# Side-chain replacements in a nanobody against a DUF5615 domain-containing protein

The target is a DUF5615 domain-containing protein from the Bacteroidota/Chlorobiota group.

Target sequence: MKLLFDQNISHRIIAKISADFAEATHVREVGLRDATDRVIWEYAKEFDYTIVTKDDDFEKFHLVWGAPPKVVWLKIGNSQTDEIARILIQQKERIQHFITKELEIGLLEIYPLTIIL

Starting nanobody, numbered sequentially: QVQLVESGGGLVQAGGSLRLSCAASGSISSIDFMGWYRQAPGKQREVVATSLINGYTIYADSVKGRFTISRDNDKNTVDLQMNNLKPEDTADYYCRALFFGRGLGKYEYWGQGTQVTVSS

In silico complex, binder last:
């Protein structure tokens, strides 16, 4: 699974999830640290990344331009990097299904798990 | 409008080198992405290499270490140096330019293509 984390998630996430998401990278690691969200969107499209973000700007691009790329939108508030990593690992199978099997939906919203029964 | 003109394709033996060139002309402000794609017979078009306006370069895994992209933002040109060519590199090679306009405007242009054939 090729995940691209935008600037609003710490680049330290990569090391914490590498066992489960070996192809994950961060905008800092691919020369996009100062890139606009539109440039990040186009990069993800061309190189088959799924964008992972806490920001609503990529949801807006999804509405206007559609997938690809797919977007994983973390609706989890101000969580520490370790907590974000744990959520992603716990939801690995759901994310994998979304990326590889879902043909019509290009946006996955991830919520804090403690409120879902 | 923007026009892209490619050159440099041809026939080469495996292990050889070619250099492709692409020049953009017309009503151009800044090109955000400028790069090379290829399409082999019976296959989908794929990215080979691209260069961002900030100088960052991205390569397909299959060409890393063999191909080098270079871009001149003042002349709006992009070149692809292809070394150690393999029969698998045989394809039509297309230049692509993309820039973002006002609001959510997105403008994409393609060249006519140049054929690269690598014989064994």
């Amino acid at each position: 699974m090729k995940l691209l984390f935008d600037q609003n998630i710490s680049h330290r996430i990569i090391a914490k999830i590498s066992a489960d998401f070996a192809e994950a990278t961060h905008v800092r690691e691919v020369g996009l640290r100062d890139a606009t969200d539109r440039v990040i969107w186009e990069y993800a499209k061309e190189f088959d990344y799924t964008i992972v973000t806490k920001d609503d700007d990529f949801e807006k691009f999804h509405l206007v331009w559609g997938a690809p790329p797919k977007v994983v939108w973390l609706k989890i508030g101000n969580s520490q990097t370790d907590e974000i990593a744990r959520i992603l690992i716990q939801q690995k199978e759901r994310i994998q299904h979304f990326i590889t099997k879902e043909l019509e939906i290009g946006l996955l919203e991830i919520y804090p798990l403690t409120i879902i029964l | 409008q923007v026009q892209l003109v490619e050159s440099g394709g041809g026939l080469v033996q495996a292990g050889g080198s070619l250099r492709l060139s692409c020049a953009a002309s017309g009503s151009i402000s800044s090109i955000d992405f400028m790069g090379w794609y290829r399409q082999a017979p019976g296959k989908q078009r794929e990215v080979v290499a691209t260069s961002l306006i900030n100088g960052y370069t991205i390569y397909a895994d299959s060409v890393k270490g063999r191909f080098t992209i270079s871009r001149d933002n003042d002349k709006n040109t992009v070149d692809l140096q292809m070394n150690n060519l393999k029969p698998e590199d045989t394809a039509d090679y297309y230049c692509r330019a993309l820039f973002f306009g006002r609001g959510l405007g997105k403008y994409e242009y393609w060249g006519q293509g140049t054929q690269v054939t690598v014989s064994s």

All structures and binding outcomes here are predicted from models of the complex, not measured.

## Asn54Trp and Phe100Leu

Binder Asn54, in CDR2, hydrogen-bonds to the backbone of target Gly31, while Phe100, in CDR3, rests against target Arg38 and Val39. Replacing them with tryptophan and leucine is predicted to destabilize the complex greatly. The mutant has no reliable placement, so the starting sequence remains the working design. Either the lost amide or the lost phenyl ring could be responsible.

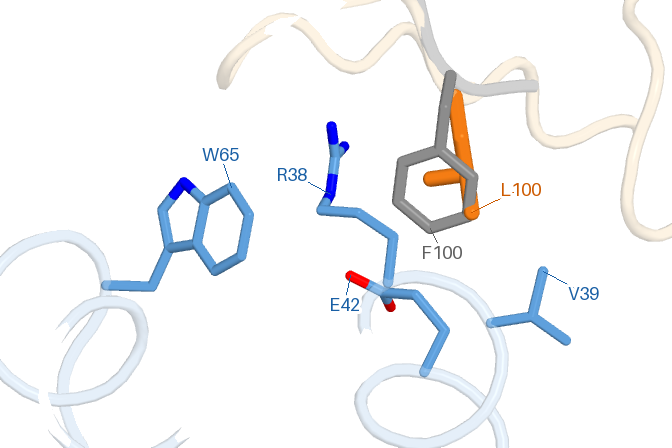
Phe100Leu near target Arg38, Val39, Glu42 and Trp65, with the old side chain gray, the new one orange and target residues blue. Each close-up shows one of several predicted models, with close polar atoms joined by dashes; the discussion ignores those that don't recur across predictions.

## Arg96Lys and Phe100Gln

In CDR3, binder Arg96 forms salt bridges with target Glu42 and Glu46, and Phe100 covers target Arg38 and Val39. With lysine and glutamine in their places, the modelled interface deteriorates sharply, leaving the binding mode uncertain. Lysine may bridge carboxylates less well than arginine's broad guanidinium group, and polar glutamine may cover a valine poorly.

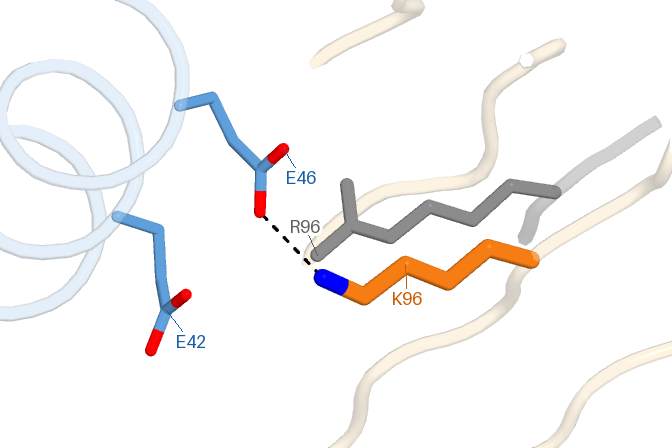
Arg96Lys beside target Glu42 and Glu46.

## Asp32Glu, Ile53Arg and Phe99Glu

Binder Asp32, in CDR1, only grazes target Val39, and neither Ile53 (CDR2) nor Phe99 (CDR3) makes a lasting contact. Together, the three replacements are predicted to stabilize the complex, and the mutant becomes the working design. Glu32 now lies against target Val39, plausibly thanks to its extra methylene. Arg53 and Glu99 remain unengaged, though their share in the gain is unknown.

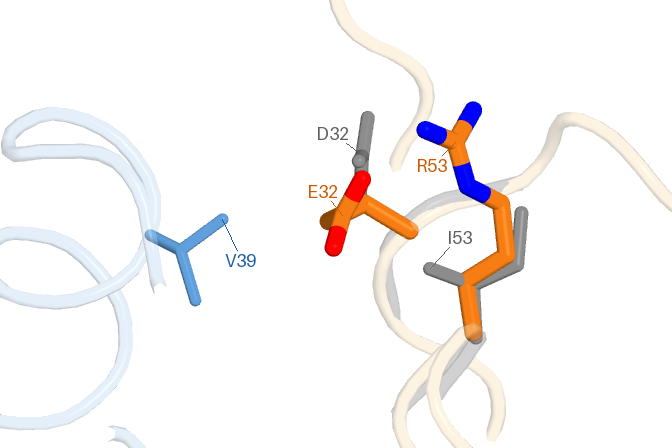
Asp32Glu and Ile53Arg, shown with target Val39.

## Leu98Ser and Gly103Met

Within CDR3, binder Leu98 leans on target Glu42, and the Gly103 backbone hydrogen-bonds to target Arg38. The modelled interaction gets much weaker with serine and methionine here, and no dependable arrangement emerges. Serine offers little surface for packing, while methionine may deny the loop a conformation open to glycine.

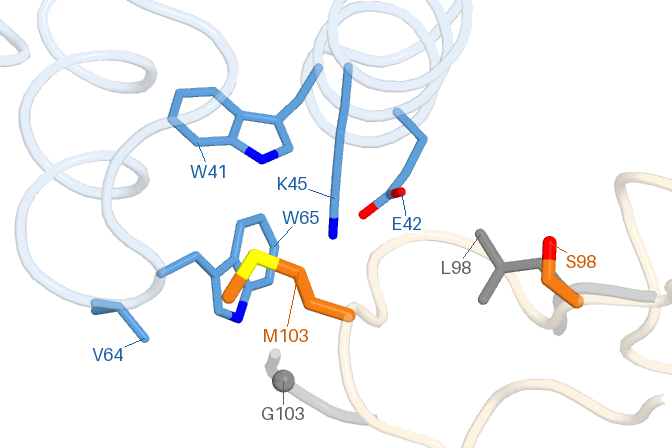
Leu98Ser and Gly103Met on the working design's pose, near target Trp41, Glu42, Lys45, Val64 and Trp65.

## Arg96Gly and Leu104Pro

Binder Arg96 pairs with target Glu46 in the working design, and Leu104, in CDR3, meets a hydrophobic patch of target Phe61, Val64 and Trp65. This double replacement is predicted to destabilize the complex severely, and its geometry is unresolved. Glycine cannot form the salt bridge, and proline may both distort the loop and fall short of the patch.

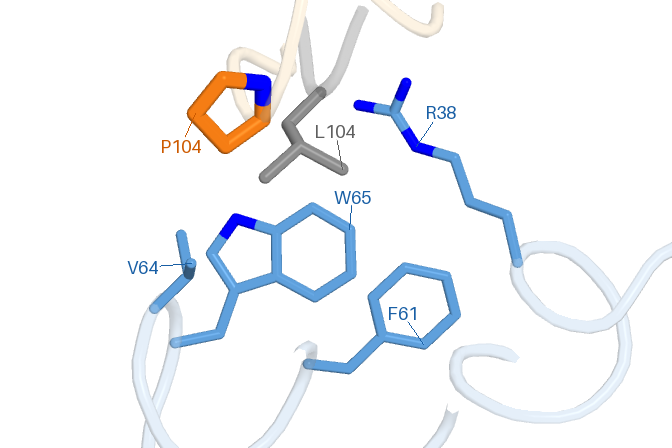
Leu104Pro near target Arg38, Phe61, Val64 and Trp65.

## Ile58Val

Binder Ile58, in CDR2, sits against target Tyr43 and Phe47. Shortening it to valine improves the modelled interface, and the replacement is carried forward. Val58 touches the same rings, which suggests that a compact side chain fits them more comfortably.

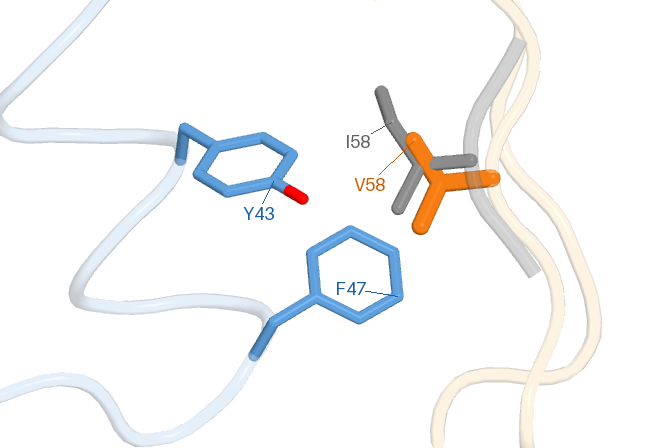
Ile58Val beside target Tyr43 and Phe47.

## Val58Leu

Leucine next replaces binder Val58, the neighbor of target Tyr43 and Phe47. The modelled interaction gets weaker, so valine stays. Leu58 still reaches both rings, but binder Val47 and Thr50 lose their packing against target Glu46. The longer side chain may push this face of the nanobody slightly away.

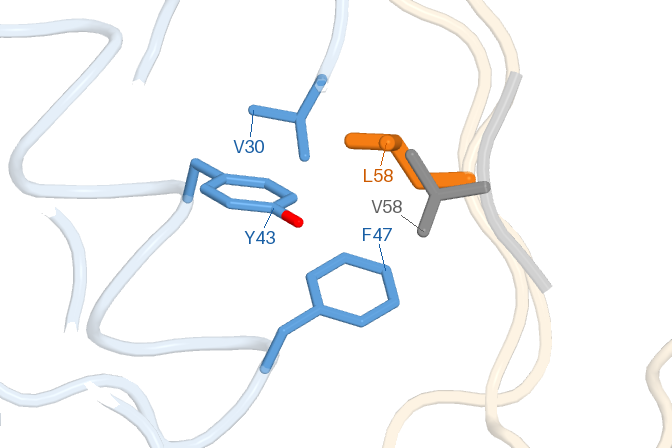
Val58Leu with target Val30, Tyr43 and Phe47.

## Phe33Val and Phe100Ile

Binder Phe33, in CDR1, lies across target Val39, Glu42 and Tyr43, and Phe100 contacts target Arg38, Val39 and Glu42. When valine and isoleucine replace them, the modelled interface deteriorates drastically and the nanobody cannot be placed with confidence. Smaller, branched side chains probably cover this target helix less fully than flat rings.

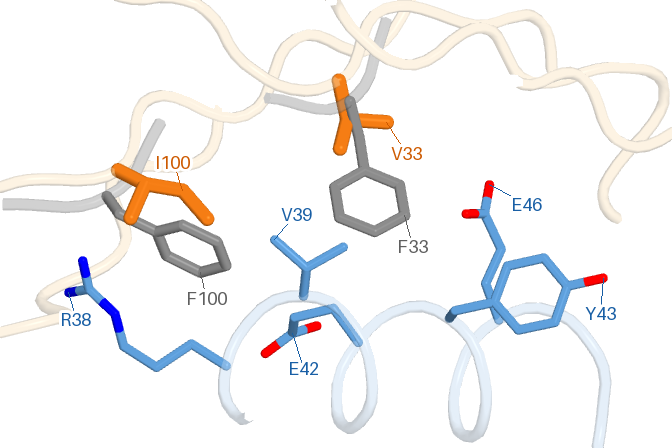
Phe33Val and Phe100Ile on the working design's pose, with target Arg38, Val39, Glu42, Tyr43 and Glu46.

## Met34Leu

Binder Met34, in CDR1, has no persistent contact with the target. Leucine here is predicted to stabilize the complex and joins the working design. Leu34 is equally unengaged, so contacts do not explain the gain. This position usually faces the nanobody core, and an effect on CDR1 support is conceivable.

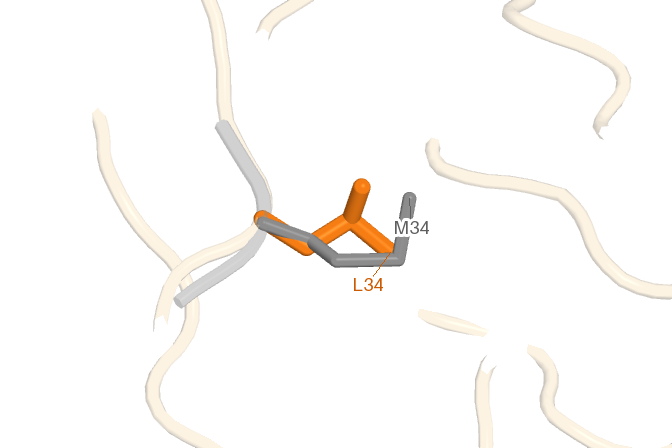
Met34Leu, with no target residue close enough to be drawn.

## Phe100Val

Binder Phe100, which spans target Arg38, Val39 and Glu42, is now replaced alone. With valine, the modelled interaction gets far weaker. Val100 reaches only target Arg38, whose backbone hydrogen-bond partner shifts from binder Gly101 to Gly105. Binder Thr50 and Lys106 also lose packing against target Glu46 and Glu42, respectively. The ring's breadth appears important, consistent with the mutants carrying leucine, glutamine or isoleucine here.

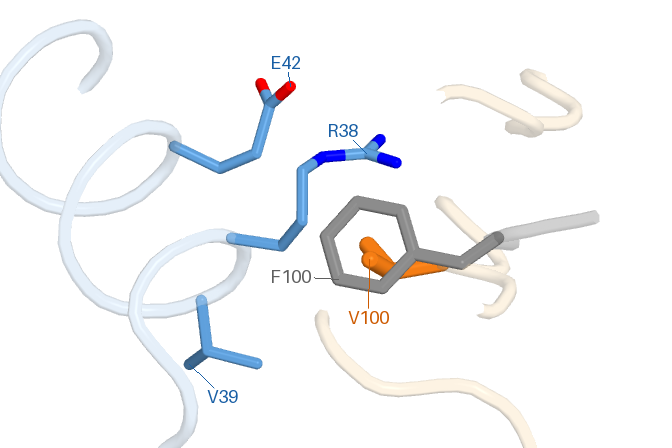
Phe100Val beside target Arg38, Val39 and Glu42.

## Phe33Tyr and Leu52Arg

Binder Phe33 contacts target Val39, Glu42 and Tyr43, whereas Leu52, in CDR2, just brushes target Leu32 and Val39. A large destabilization of the complex is predicted for the tyrosine and arginine pair, with no trustworthy pose. The added hydroxyl may lack room, or the arginine may sit badly beside hydrophobic residues.

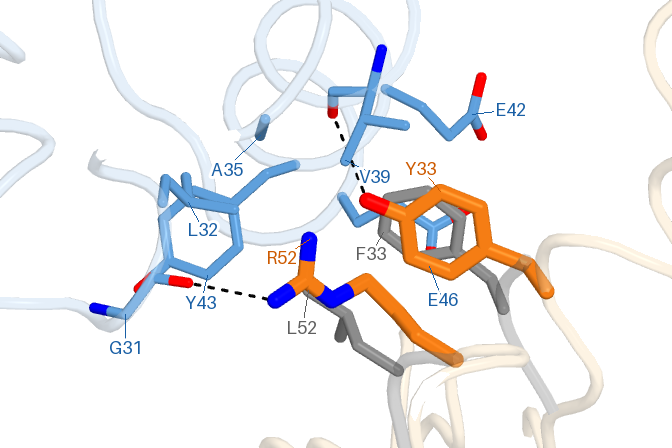
Phe33Tyr and Leu52Arg near target Leu32, Val39, Glu42, Tyr43 and Glu46.

## Arg102Gly

Binder Arg102 lies in CDR3 without a regular target partner. Removing its side chain leaves the modelled interface essentially unchanged, and the working design keeps arginine. Gly102 forms no stable contact either, so this side chain seems dispensable.

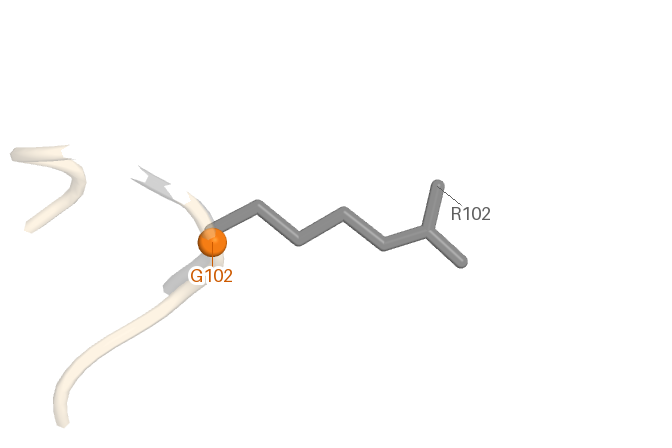
Arg102Gly, with no target residue within drawing range.

## Tyr59Phe

Binder Tyr59, in CDR2, has only a glancing contact with target Phe47. The modelled interaction is about as strong with phenylalanine, which is not adopted. Phe59 remains peripheral, suggesting that the hydroxyl matters little. Elsewhere, binder Gly105 takes over from Gly101 in bonding to target Arg38, and binder Lys106 loses packing against target Glu42 and Trp65, at no evident net cost.

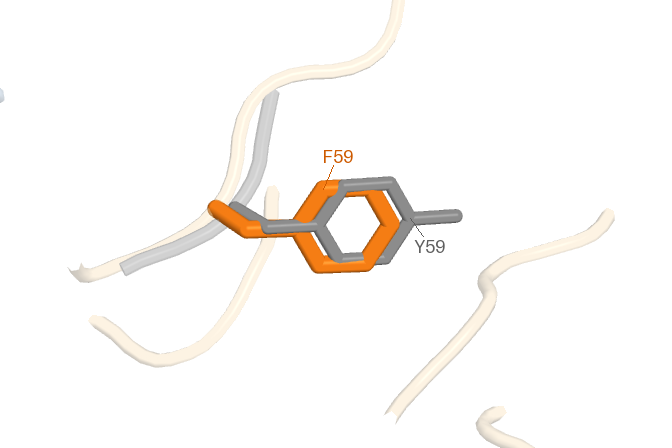
Tyr59Phe, with no target residue near enough to show.

## Phe33Ala and Leu52Asn

Alanine replaces binder Phe33, which covers target Val39, Glu42 and Tyr43, and asparagine replaces Leu52, at the fringe of target Leu32 and Val39. The modelled interface deteriorates steeply, and the mutant's position becomes uncertain. Losing the ring is a plausible cause, although the polar asparagine may contribute.

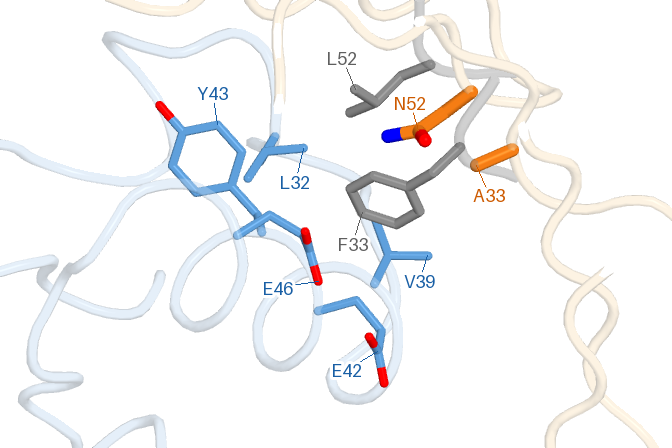
Phe33Ala and Leu52Asn with target Leu32, Val39, Glu42, Tyr43 and Glu46.

## Phe33Lys, Arg96Thr and Lys106Arg

Binder Phe33 rests on target Val39, Glu42 and Tyr43, and Arg96 pairs with target Glu46. Binder Lys106, in CDR3, lies along target Glu42 and Trp65, forming a salt bridge with the former despite the like charge of target Lys45 nearby. The triple replacement is predicted to destabilize the complex greatly, and no credible pose results. Losing both a ring and a salt bridge could account for this, so Arg106 cannot be judged separately.

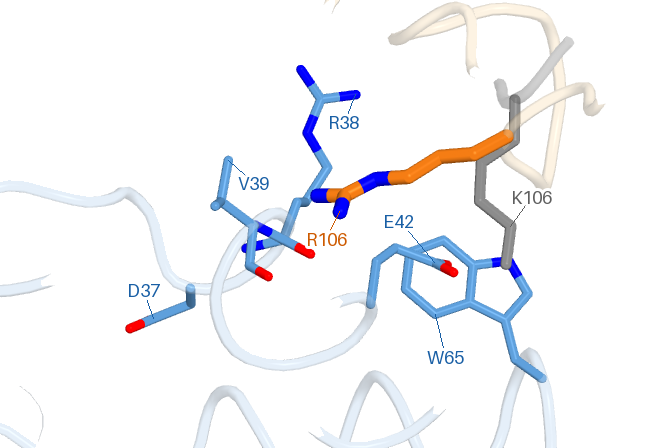
Lys106Arg on the working design's pose, near target Asp37, Arg38, Val39, Glu42 and Trp65.

## Tyr59Leu

Binder Tyr59, which skims target Phe47, now becomes leucine. Predicted stability hardly changes, and tyrosine is retained. Leu59 is just as marginal, and target Arg38 again switches from binder Gly101 to Gly105. An aromatic ring seems unnecessary here.

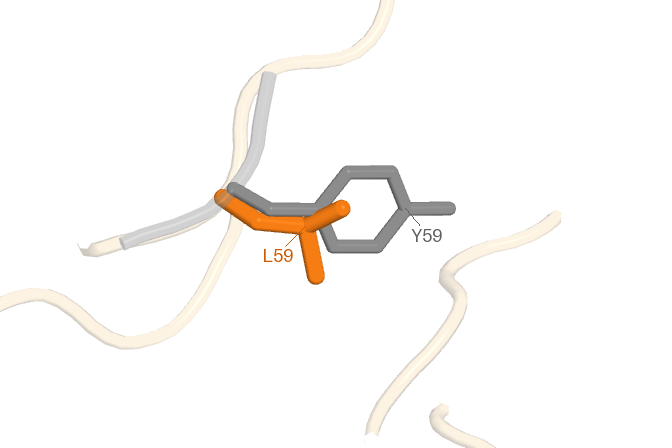
Tyr59Leu, with no target residue close enough to appear.

## Thr50Ile

Binder Thr50, in CDR2, hydrogen-bonds to target Glu46 and nestles against both it and target Phe47. Isoleucine makes the modelled interaction weaker and is not kept. Ile50 preserves the packing but cannot form the hydrogen bond, the likely source of the penalty. Binder Val47 also loses touch with target Glu46, while binder Gly105 gains a backbone bond to target Arg38.

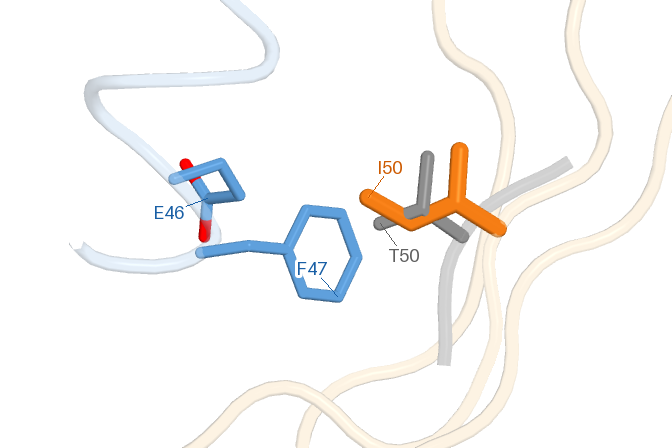
Thr50Ile beside target Glu46 and Phe47.

## Val58Pro and Leu104Phe

Binder Val58 adjoins target Tyr43 and Phe47, and Leu104 occupies the patch of target Phe61, Val64 and Trp65. With proline and phenylalanine, the modelled interface improves, and both are kept. Each retains its predecessor's partners, and Phe104 adds a backbone hydrogen bond to target Trp65. Binder Tyr56 gains contact with target Leu32 and Tyr43, hydrogen-bonding to the latter. Compact proline may help seat CDR2, and phenylalanine may better match the aromatic patch, but their effects cannot be separated.

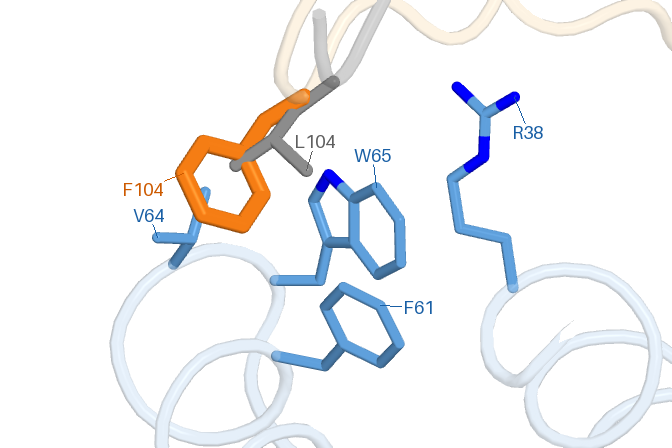
Leu104Phe near target Arg38, Phe61, Val64 and Trp65.

## The final design and the target's preferences

The best design carries Asp32Glu, Met34Leu, Ile53Arg, Ile58Pro, Phe99Glu and Leu104Phe. Its interface is modelled with confidence, and its predicted interaction is far stronger than at the start.

Final nanobody: QVQLVESGGGLVQAGGSLRLSCAASGSISSIEFLGWYRQAPGKQREVVATSLRNGYTPYADSVKGRFTISRDNDKNTVDLQMNNLKPEDTADYYCRALEFGRGFGKYEYWGQGTQVTVSS

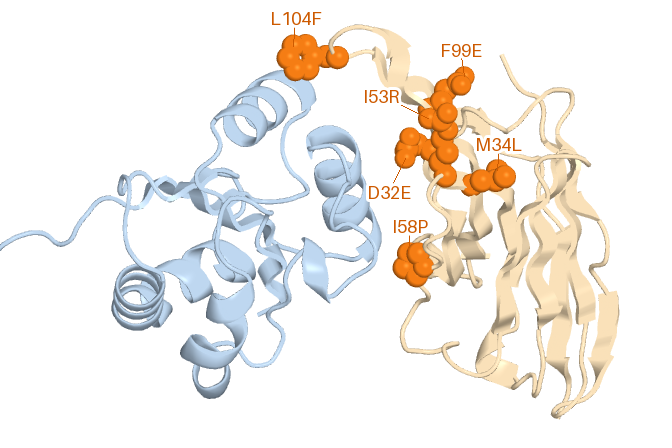
The final complex, with the target pale blue, the binder pale orange and side chains that differ from the start as orange spheres.

The predictions favor phenylalanine at binder positions 33 and 100, covering the target helix that bears Arg38, Val39, Glu42 and Tyr43. The evidence is direct for Phe100, whereas Phe33 is only ever replaced alongside other residues.

Target Glu42 and Glu46 appear to need positive charges and hydrogen-bond donors. Binder Arg96 bridges both, Lys106 pairs with Glu42, and Thr50 and framework Tyr37 bond to Glu46. Of these, only Thr50 is tested alone.

Target Tyr43 and Phe47 favor a compact residue at binder position 58, either valine or, alongside Phe104, proline. Target Phe61, Val64 and Trp65 accommodate a large hydrophobic side chain at binder position 104. Binder Asn54 and Tyr56 hold the target loop from Val30 to Leu32, and the binder's CDR3 backbone engages target Arg38. Binder positions 59 and 102 tolerate the replacements tried, and Leu34 helps without touching the target.

The predictions argue against shrinking Phe100, placing leucine at position 58 or trading the Thr50 hydroxyl for hydrophobic bulk. Less directly, they also discourage replacing Phe33 or Arg96.